Scientist: Which surface of the target does this antibody Fv cover?

Colleague: A patch of helices and loops, with a little strand, on an EthD family reductase from Sphingomonas.

Scientist: Here is the target: MTTLVVTYPVKDGATFDVRYYVARHIPLAREKWTQYGLTSARALIPEGPGAAYFAIAILDFTDAAAADRAIESPEAAEVIGDVANFTDQPAVVTRCAER

And here is the starting design: VH: QVQLQQSGAELVKPGASVKLSCKASGYTIKNPYAYWVKQRPGQGLEWIGEINLVTGDTNFNEKFKSKATLTVDKSSSTAYMQLSSLTSEDSAVYYCTRGILFKYWGQGTLVTVSA VL: DIQMTQSPASLSVSVGETVTITCRASENVYGEVAWYQQKQGKSPQLLVYAAWRKIDGVPSRFSGSGSGTQYSLKINSLQSEDFGSYYCQHNYELPVTFGGGTKLEIK

Here is the predicted structure of the unmutated complex.
Amino acid sequence: MTTLVVTYPVKDGATFDVRYYVARHIPLAREKWTQYGLTSARALIPEGPGAAYFAIAILDFTDAAAADRAIESPEAAEVIGDVANFTDQPAVVTRCAER
Amino acid sequence: QVQLQQSGAELVKPGASVKLSCKASGYTIKNPYAYWVKQRPGQGLEWIGEINLVTGDTNFNEKFKSKATLTVDKSSSTAYMQLSSLTSEDSAVYYCTRGILFKYWGQGTLVTVSA
Amino acid sequence: DIQMTQSPASLSVSVGETVTITCRASENVYGEVAWYQQKQGKSPQLLVYAAWRKIDGVPSRFSGSGSGTQYSLKINSLQSEDFGSYYCQHNYELPVTFGGGTKLEIK
Repeated sequence: MTTLVVTYPVKDGATFDVRYYVARHIPLAREKWTQYGLTSARALIPEGPGAAYFAIAILDFTDAAAADRAIESPEAAEVIGDVANFTDQPAVVTRCAER
Repeated sequence: QVQLQQSGAELVKPGASVKLSCKASGYTIKNPYAYWVKQRPGQGLEWIGEINLVTGDTNFNEKFKSKATLTVDKSSSTAYMQLSSLTSEDSAVYYCTRGILFKYWGQGTLVTVSA
Repeated sequence: DIQMTQSPASLSVSVGETVTITCRASENVYGEVAWYQQKQGKSPQLLVYAAWRKIDGVPSRFSGSGSGTQYSLKINSLQSEDFGSYYCQHNYELPVTFGGGTKLEIK
């Protein structure tokens, strides 16, 4: 199992629409990437002042090759392009292995 | 600076329909959604619904689902709202909004329904 | 639908005073509350989102706070340009709803 952790760093003056992210973006990622072995997508919304991120997504794939196919897929353009609909911040993607 | 230009004030009779428009000018807004908000004097603000200007997909506040029809001219990216079967309850200022978290607001369109 | 109960409905204050406007959601909105200022004859302007996050250009005298069902907008050392109406709004789920508003009048 390979996990992609997607973070959106907090920046003064930036915007992040949590409702859209949870209700539209995460389901879009599931819709487009399940065919490439995405097995779980969870949105974690930090609570309160002082958090380093607007949001964190935990995306589990069957293996590293599956995650690569999803990121390199034609459908990735739609998932990545949707980011402008909920934030002006870049997504930071970190590949992780559970230990 | 982003400007949302709304159509001019309307004076209409009960039972008629009116079609309001909203078009962005200035910088291109990447978010494709346009939203509509009603404001009656003393009643505050009510969200009517939204339309995706690229796909035409809509969502409505159930209160307004039979009152409002949202459409788009995709070639100009102009949002429209038609209000049907007008009554005095529909007399209000109607705003369009664009952008993440309703960041950009039009100047409003006053609709007055008078017998 | 989630209701936003805003208080007070109006407030008469002097320049230099500190004002607190409150908003109660009928259920937990997880901090997804925005605040708008509407000056006479103008459209609303977003000041705060996500309970406490200020939009660029909003003066430091404005601050938002709260969690769960209870939220506040505070204006320290009120200026003459601050009068007008203020609205809270939840952005937790559709339909989004607004509070009834607070008219801030200069004494």

Colleague: The structures and binding outcomes I describe all come from a predictive model, and none is measured. Numbering is sequential along each chain. Binder residues carry VH or VL, and unprefixed residues are the target's.

Scientist: I'm considering VL Y92W, in CDR-L3, where the tyrosine only grazes target Arg19. Is it predicted to bind better or worse than the start?

Colleague: Worse, so the start remains the current lead. Tryptophan also just grazes Arg19, and VL Asp56 gains a hydrogen bond to the Gly13 backbone. These contacts don't explain the drop.

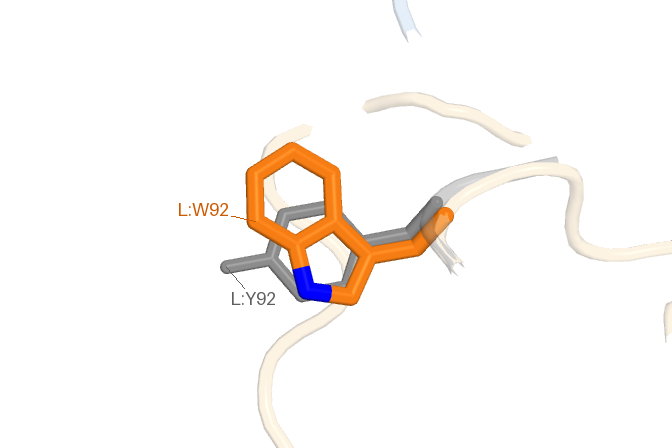
VL Y92W, with the old side chain gray and the new one orange; target residues, blue in close-ups, are too distant to appear here. Dashes in these pictures mark polar contacts in a single prediction; only those that persist from model to model count as bonds in the text.

Scientist: In CDR-H1, VH Lys30 rests against Ala84. Does VH K30E leave affinity intact?

Colleague: Yes, predicted affinity is about the same, and the lead stays. Glutamate only brushes Ala84 and Asn85, suggesting that the lysine's packing contributes little.

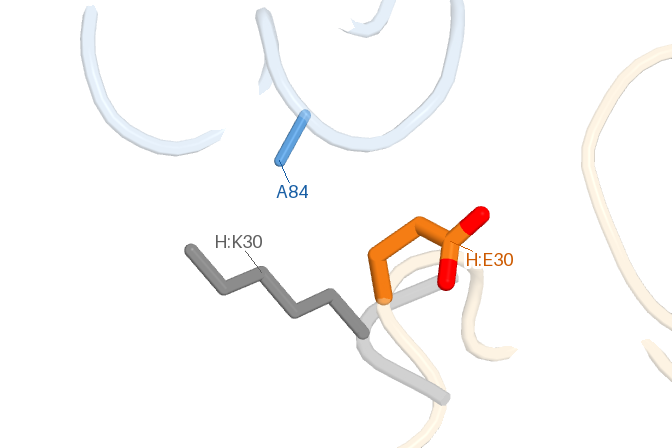
VH K30E beside target Ala84.

Scientist: VL Gly31, in CDR-L1, has no lasting target contact. Does VL G31Y improve binding?

Colleague: Yes, in the prediction, and this candidate becomes the current lead. Tyrosine reaches Glu47. That contact may help, or replacing a flexible glycine may simply steady the loop.

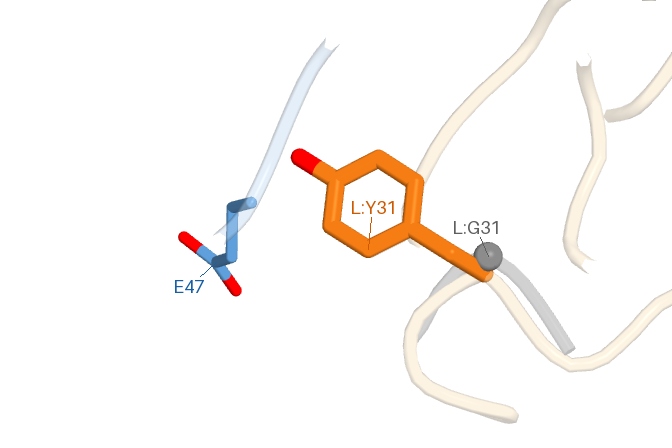
VL G31Y beside target Glu47.

Scientist: Framework residue VL Tyr49 hydrogen-bonds to the Ala14 backbone and lies against Thr15. What affinity change is expected for VL Y49D?

Colleague: A predicted decrease, so tyrosine stays. Aspartate makes no steady contact, and VH Leu101 loses its hold on Thr15. The short side chain probably cannot span the gap that the ring and its hydroxyl bridge.

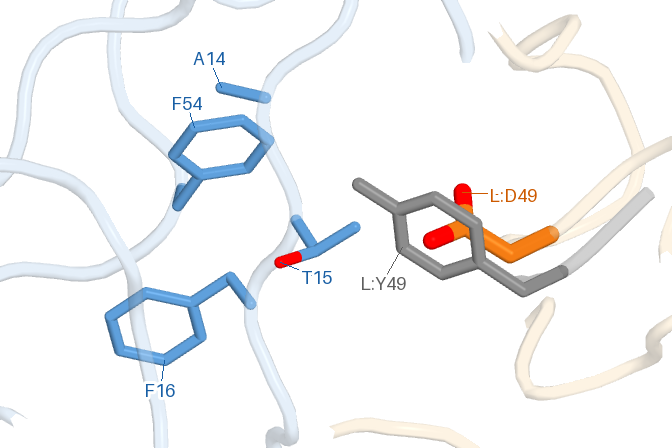
VL Y49D with target Ala14, Thr15, Phe16 and Phe54.

Scientist: VL Leu94, in CDR-L3, leans on Arg19. If I order VL L94R, should I expect better or worse binding than the current lead?

Colleague: Far worse, by the prediction. The new arginine still meets Arg19, putting positive charges together. VL Asn91 loses its hydrogen bond to Arg19, while Arg24 loses its hydrogen bond with VH Tyr33 and its salt bridge with VH Glu50. Despite added contacts at Ala84 and Thr15, repulsion plausibly unsettles this network.

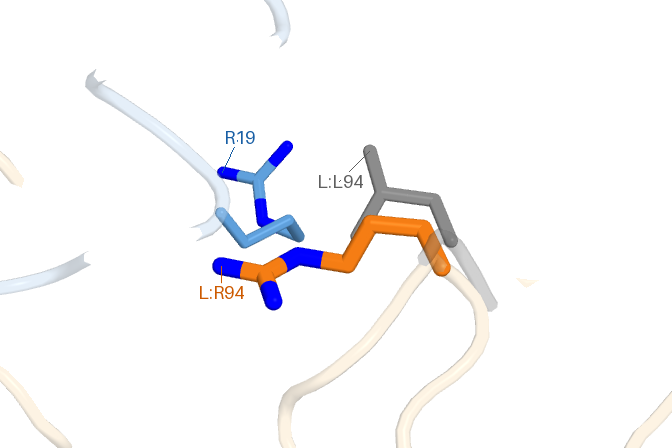
VL L94R beside target Arg19.

Scientist: VH Ile100 in CDR-H3 contacts Phe86 and Thr87, and VL Trp52 in CDR-L2 covers Gly48 and Pro49. Does combining VH I100P and VL W52Y preserve affinity?

Colleague: Predicted affinity actually increases, and both carry forward. Proline keeps the Phe86 contact, while tyrosine keeps the tryptophan's packing and hydrogen-bonds to the Gly48 backbone. Backbone hydrogen bonds also link VH Asn31 to Asn85 and VH Leu101 to Asp17, although VL Asn91 loses its bond to Asp17. A stiffer loop or the new hydroxyl could be responsible, but the pair doesn't separate them.

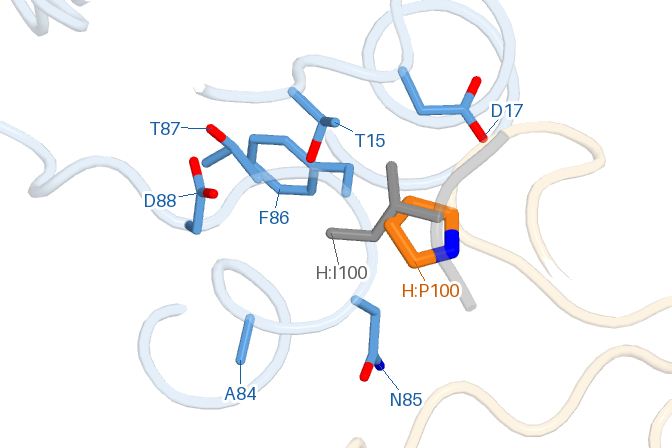
VH I100P with target residues including Asn85, Phe86 and Thr87.

Scientist: VL Val96, in CDR-L3, scarcely reaches Arg19. Does VL V96W improve binding?

Colleague: No, modelled binding is far worse. Tryptophan presses against Arg19 and CDR-H1 gains contacts, but VH Pro100 loses Phe86, and VL Tyr49 loses its Ala14 bond and Thr15 packing. The bulky ring may push the binder out of position.

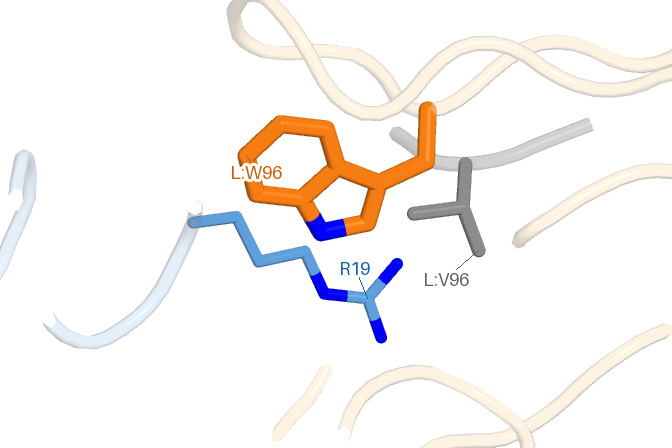
VL V96W beside target Arg19.

Scientist: VH Leu101, in CDR-H3, lies against Asp17 and bonds to it through its backbone, while VL Ile55 skims Thr15. What change is expected from VH L101Q with VL I55L?

Colleague: A large decrease in predicted affinity. Glutamine stays against Asp17 and bonds to the Phe16 backbone, but the Asp17 bond goes, and VL Leu55 has no stable contact. VH Asn31 and VL Tyr52 lose hydrogen bonds to Asn85 and Gly48, respectively. Glutamine may be too long for this polar site, though either mutation could be responsible.

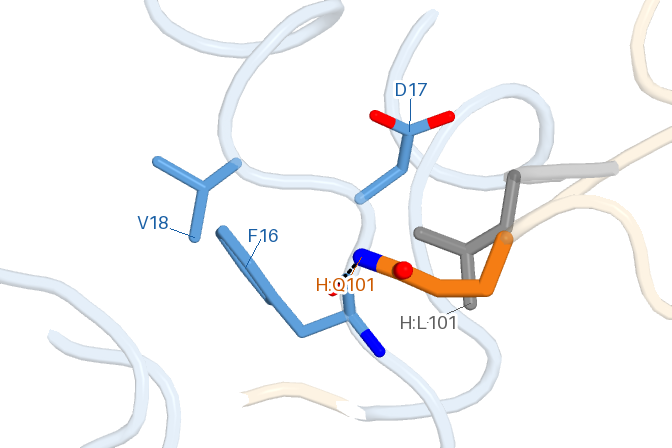
VH L101Q with target Phe16, Asp17 and Val18.

Scientist: VL Glu32, in CDR-L1, sits against Val18, and VL Tyr92 grazes Arg19. Would VL E32D with VL Y92E bind better or worse than the current lead?

Colleague: Predicted binding drops sharply. Both new acids only brush Arg19, without a salt bridge, and the Val18 packing disappears. Lost reach at VL position 32 may matter, as may losing the tyrosine.

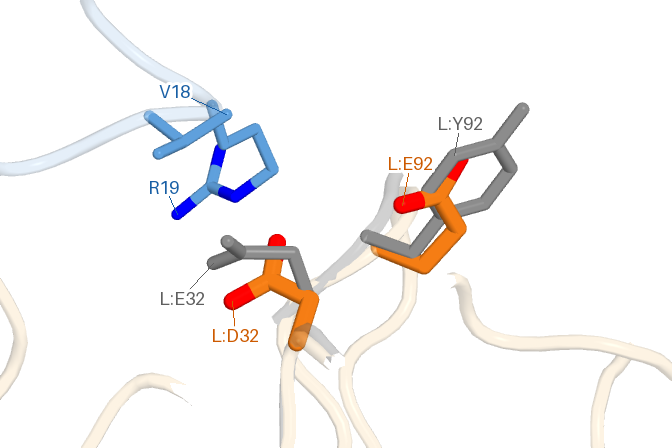
VL E32D and VL Y92E with target Val18 and Arg19.

Scientist: VL Asn91, in CDR-L3, lies along Arg19 and hydrogen-bonds to it. Does affinity survive VL N91S?

Colleague: No, computed affinity falls steeply. Serine hardly reaches Arg19, and VH Pro100 loses Phe86. VH Glu50 gains a salt bridge to Arg19, which apparently cannot replace the longer, well-placed amide.

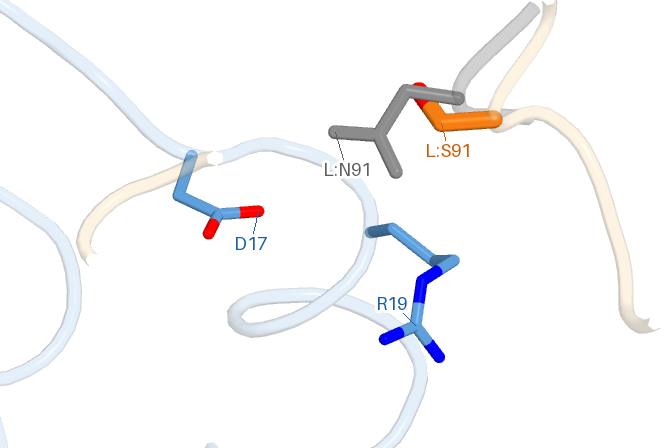
VL N91S with target Asp17 and Arg19.

Scientist: Take VH N31S, VH P32H, VH L101N and VL E93V together. VH Asn31 contacts and hydrogen-bonds to Asn85, as VH Leu101 does to Asp17. VH Pro32 skims Tyr20 and Asn85, and VL Glu93 skims Arg19. Does this candidate improve binding?

Colleague: Yes, it is predicted to, and it becomes the current lead. VH Ser31 gives up the Asn85 bonds, but VH His32 now bonds there through both backbone and side chain. VH Asn101 keeps the Asp17 contacts and adds bonds to the Phe16 and Asp17 backbones. VL Val93 stays peripheral, while VH Pro100 gains Asn85 and Thr87. Better-matched hydrogen bonding is a likely reason, though no single mutation can take the credit.

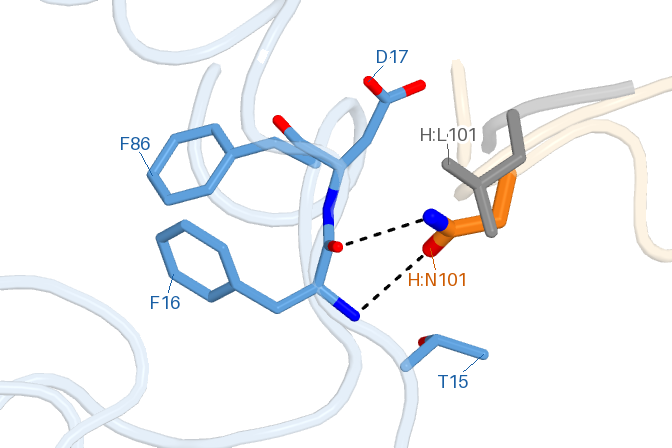
VH L101N with target Thr15, Phe16, Asp17 and Phe86.

Scientist: VH Pro100 now nestles among Thr15, Asn85, Phe86 and Thr87. What is the expected affinity change for VH P100L?

Colleague: A decrease is expected, so proline stays. Leucine touches the same residues, but neighbouring VH Asn101 loses its hydrogen bonds to Asp17. Proline's constrained backbone probably helps position that neighbour.

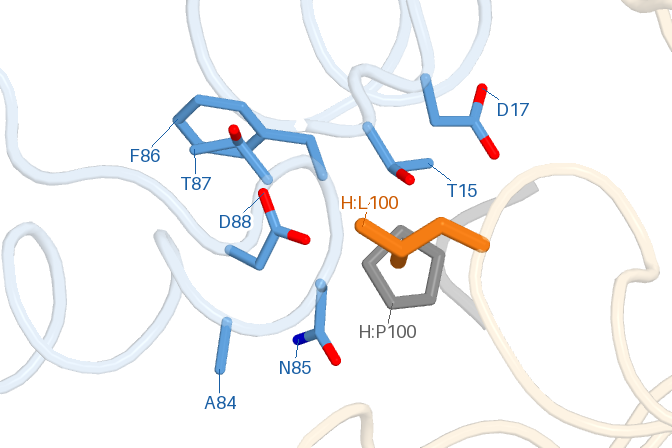
VH P100L with target residues including Thr15, Asp17, Asn85 and Phe86.

Scientist: VL Asn91 bonds to Asp17 and Arg19, and VL Leu94 flanks Arg19. I'm weighing VL N91L with VL L94F. Better or worse than the current lead?

Colleague: Far worse in the model. Phenylalanine maintains the Arg19 packing, but VL Leu91 cannot make the amide's bonds, and VL Tyr49 loses its bond to the Phe16 backbone. As with serine, the missing amide is a plausible cause, although phenylalanine may contribute.

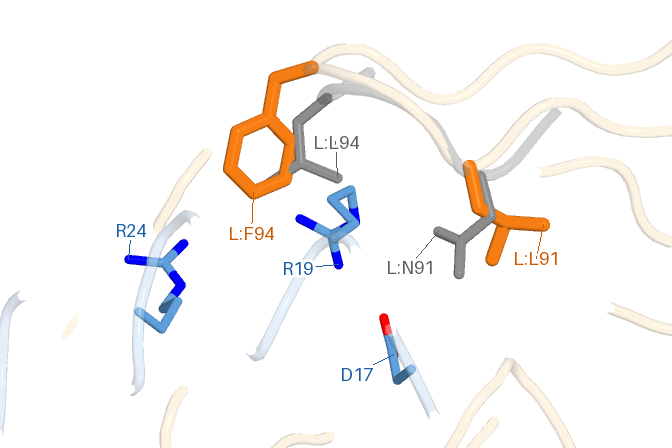
VL N91L and VL L94F with target Asp17, Arg19 and Arg24.

Scientist: VH Lys30 and VH Ser31 brush Ala84, the latter also Asn85. VH Pro100 contacts Thr15 and Asn85 through Thr87, and VH Asn101 bonds to Phe16 and Asp17. Do VH K30I, S31I, P100Y and N101K together leave affinity intact?

Colleague: No, predicted affinity drops greatly. The model cannot place this binder reliably, so there are no trustworthy contacts to explain the loss.

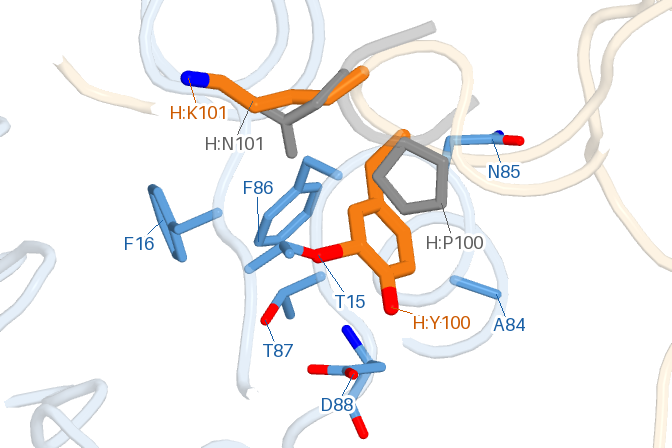
VH P100Y and VH N101K with target residues including Thr15, Phe16, Asn85 and Phe86.

Scientist: What about VH N101V with VL E32Y, K54T and L94E? In that order, the old residues bond to Phe16 and Asp17, contact Val18, graze Gly13 and flank Arg19. Does binding improve?

Colleague: No, it is predicted to be much worse. VH Val101 touches Thr15 and Asp17 without hydrogen bonds, VL Tyr32 adds Ile45, and VL Thr54 has no lasting contact. VL Glu94 forms salt bridges with Arg19 and Arg24, but VH Tyr33 loses its Arg24 bond and VH His32 loses a bond to Asn85. The lost hydrogen bonds may outweigh the new charge pairs.

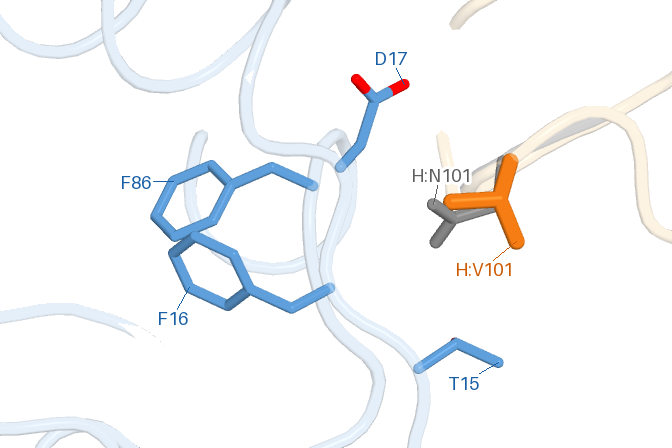
VH N101V with target Thr15, Phe16, Asp17 and Phe86.

Scientist: VL Tyr31 lies over Glu47 and Gly48. What affinity change should I expect from VL Y31V?

Colleague: None to speak of in the prediction, and the lead keeps tyrosine. Valine makes no steady target contact, so the earlier gain may owe more to replacing glycine than to touching Glu47.

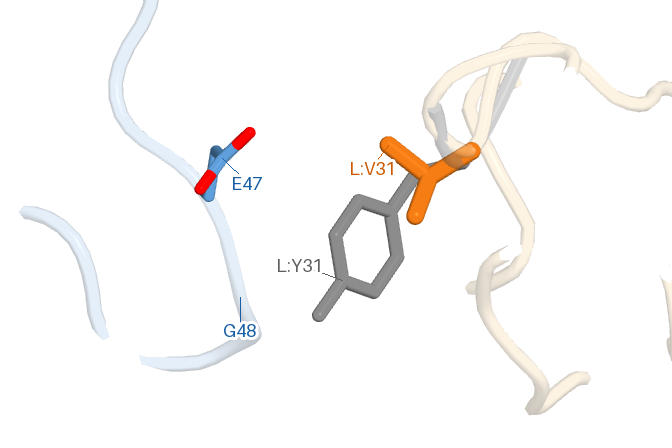
VL Y31V with target Glu47 and Gly48.

Scientist: VL Tyr52 covers Gly48 and Pro49 and bonds to the Gly48 backbone, and VL Asp56 contacts Gly13. VL Val93 skims Arg19, while VL Leu94 rests on it. Would a candidate with VL Y52Q, D56Q, V93L and L94F bind better or worse than the current lead?

Colleague: Worse, as modelled. VL Gln52 lets go of the target, VL Gln56 keeps Gly13, and VL Leu93 and VL Phe94 only brush Arg19. VH Asn101 also loses its backbone bond to Asp17. Losing the aromatic ring at VL position 52 is a reasonable suspect, but its effect isn't isolated.

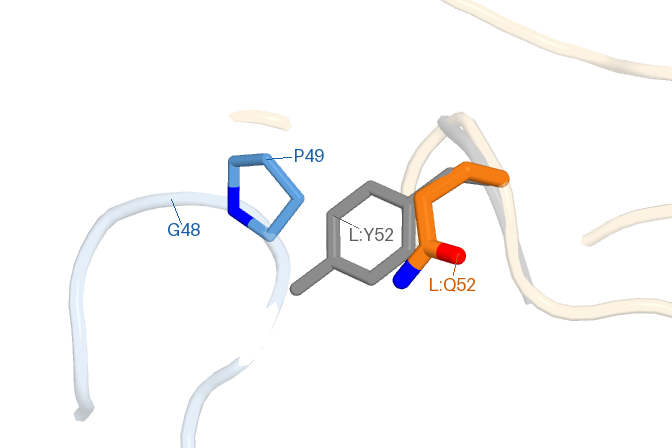
VL Y52Q with target Gly48 and Pro49.

Scientist: With VH Asn101 bonding to Phe16 and Asp17, and VL Leu94 against Arg19, does VH N101S plus VL L94D preserve affinity?

Colleague: No, computed affinity is far lower. Serine keeps its own backbone bond to Asp17 but lacks the amide's bonds. Aspartate forms salt bridges with Arg19 and Arg24, while VH Tyr33 and VH His32 again lose bonds to Arg24 and Asn85. Either mutation might be disturbing the network.

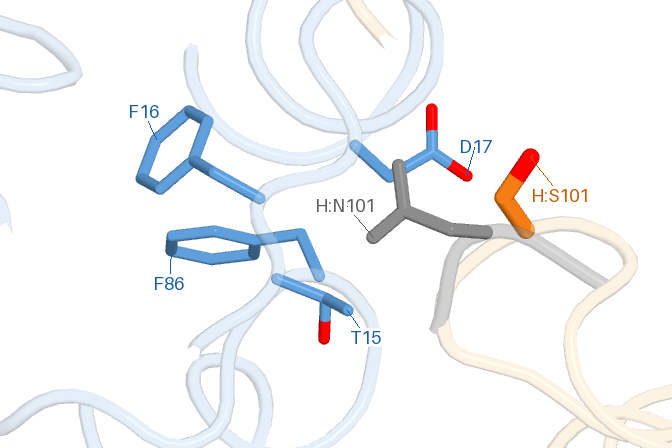
VH N101S with target Thr15, Phe16, Asp17 and Phe86.

Scientist: Which design is best overall?

Colleague: The one carrying VH N31S, P32H, I100P and L101N with VL G31Y, W52Y and E93V. It is predicted to bind far better than the start, and its interface is modelled with confidence.

Its sequence is: VH: QVQLQQSGAELVKPGASVKLSCKASGYTIKSHYAYWVKQRPGQGLEWIGEINLVTGDTNFNEKFKSKATLTVDKSSSTAYMQLSSLTSEDSAVYYCTRGPNFKYWGQGTLVTVSA VL: DIQMTQSPASLSVSVGETVTITCRASENVYYEVAWYQQKQGKSPQLLVYAAYRKIDGVPSRFSGSGSGTQYSLKINSLQSEDFGSYYCQHNYVLPVTFGGGTKLEIK

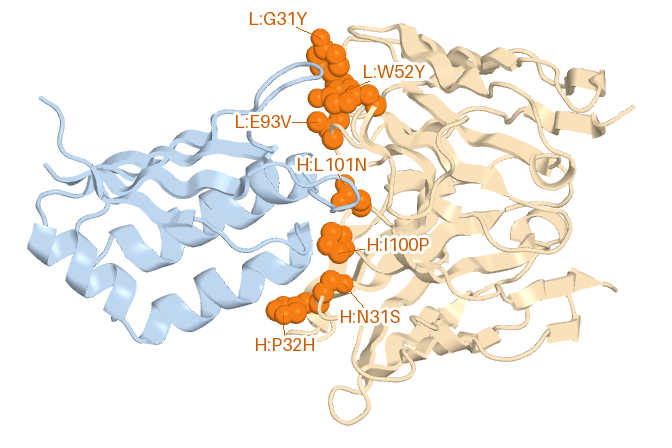
The whole final complex, with the target pale blue, the binder pale orange and side chains that differ from the start as orange spheres.

Scientist: So what does this target want from a binder?

Colleague: The predictions favor well-placed hydrogen bonds along the stretch from Ala14 to Arg19. That means tyrosine at VL 49 and asparagine at VH 101 to meet the target's backbone, asparagine at VL 91 for Asp17 and Arg19, and proline at VH 100, probably to shape the loop. Around these, they favor VH His32 at Asn85, VL Tyr52 over Gly48 and Pro49, VL Glu32 against Val18 and VL Leu94 beside Arg19, with VH Tyr33 and VH Glu50 holding Arg24. Support for VH 32, VH 101, VL 32 and VL 52 comes only from combined mutations. VL 31 accepts tyrosine or valine, and VH 30 tolerates charge reversal.

They disfavor positive charge at VL 94, tryptophan at VL 92 or VL 96, and shortened side chains at VL 49 or VL 91. Candidates that gain salt bridges to the target's arginines while losing existing hydrogen bonds are also predicted to bind far worse.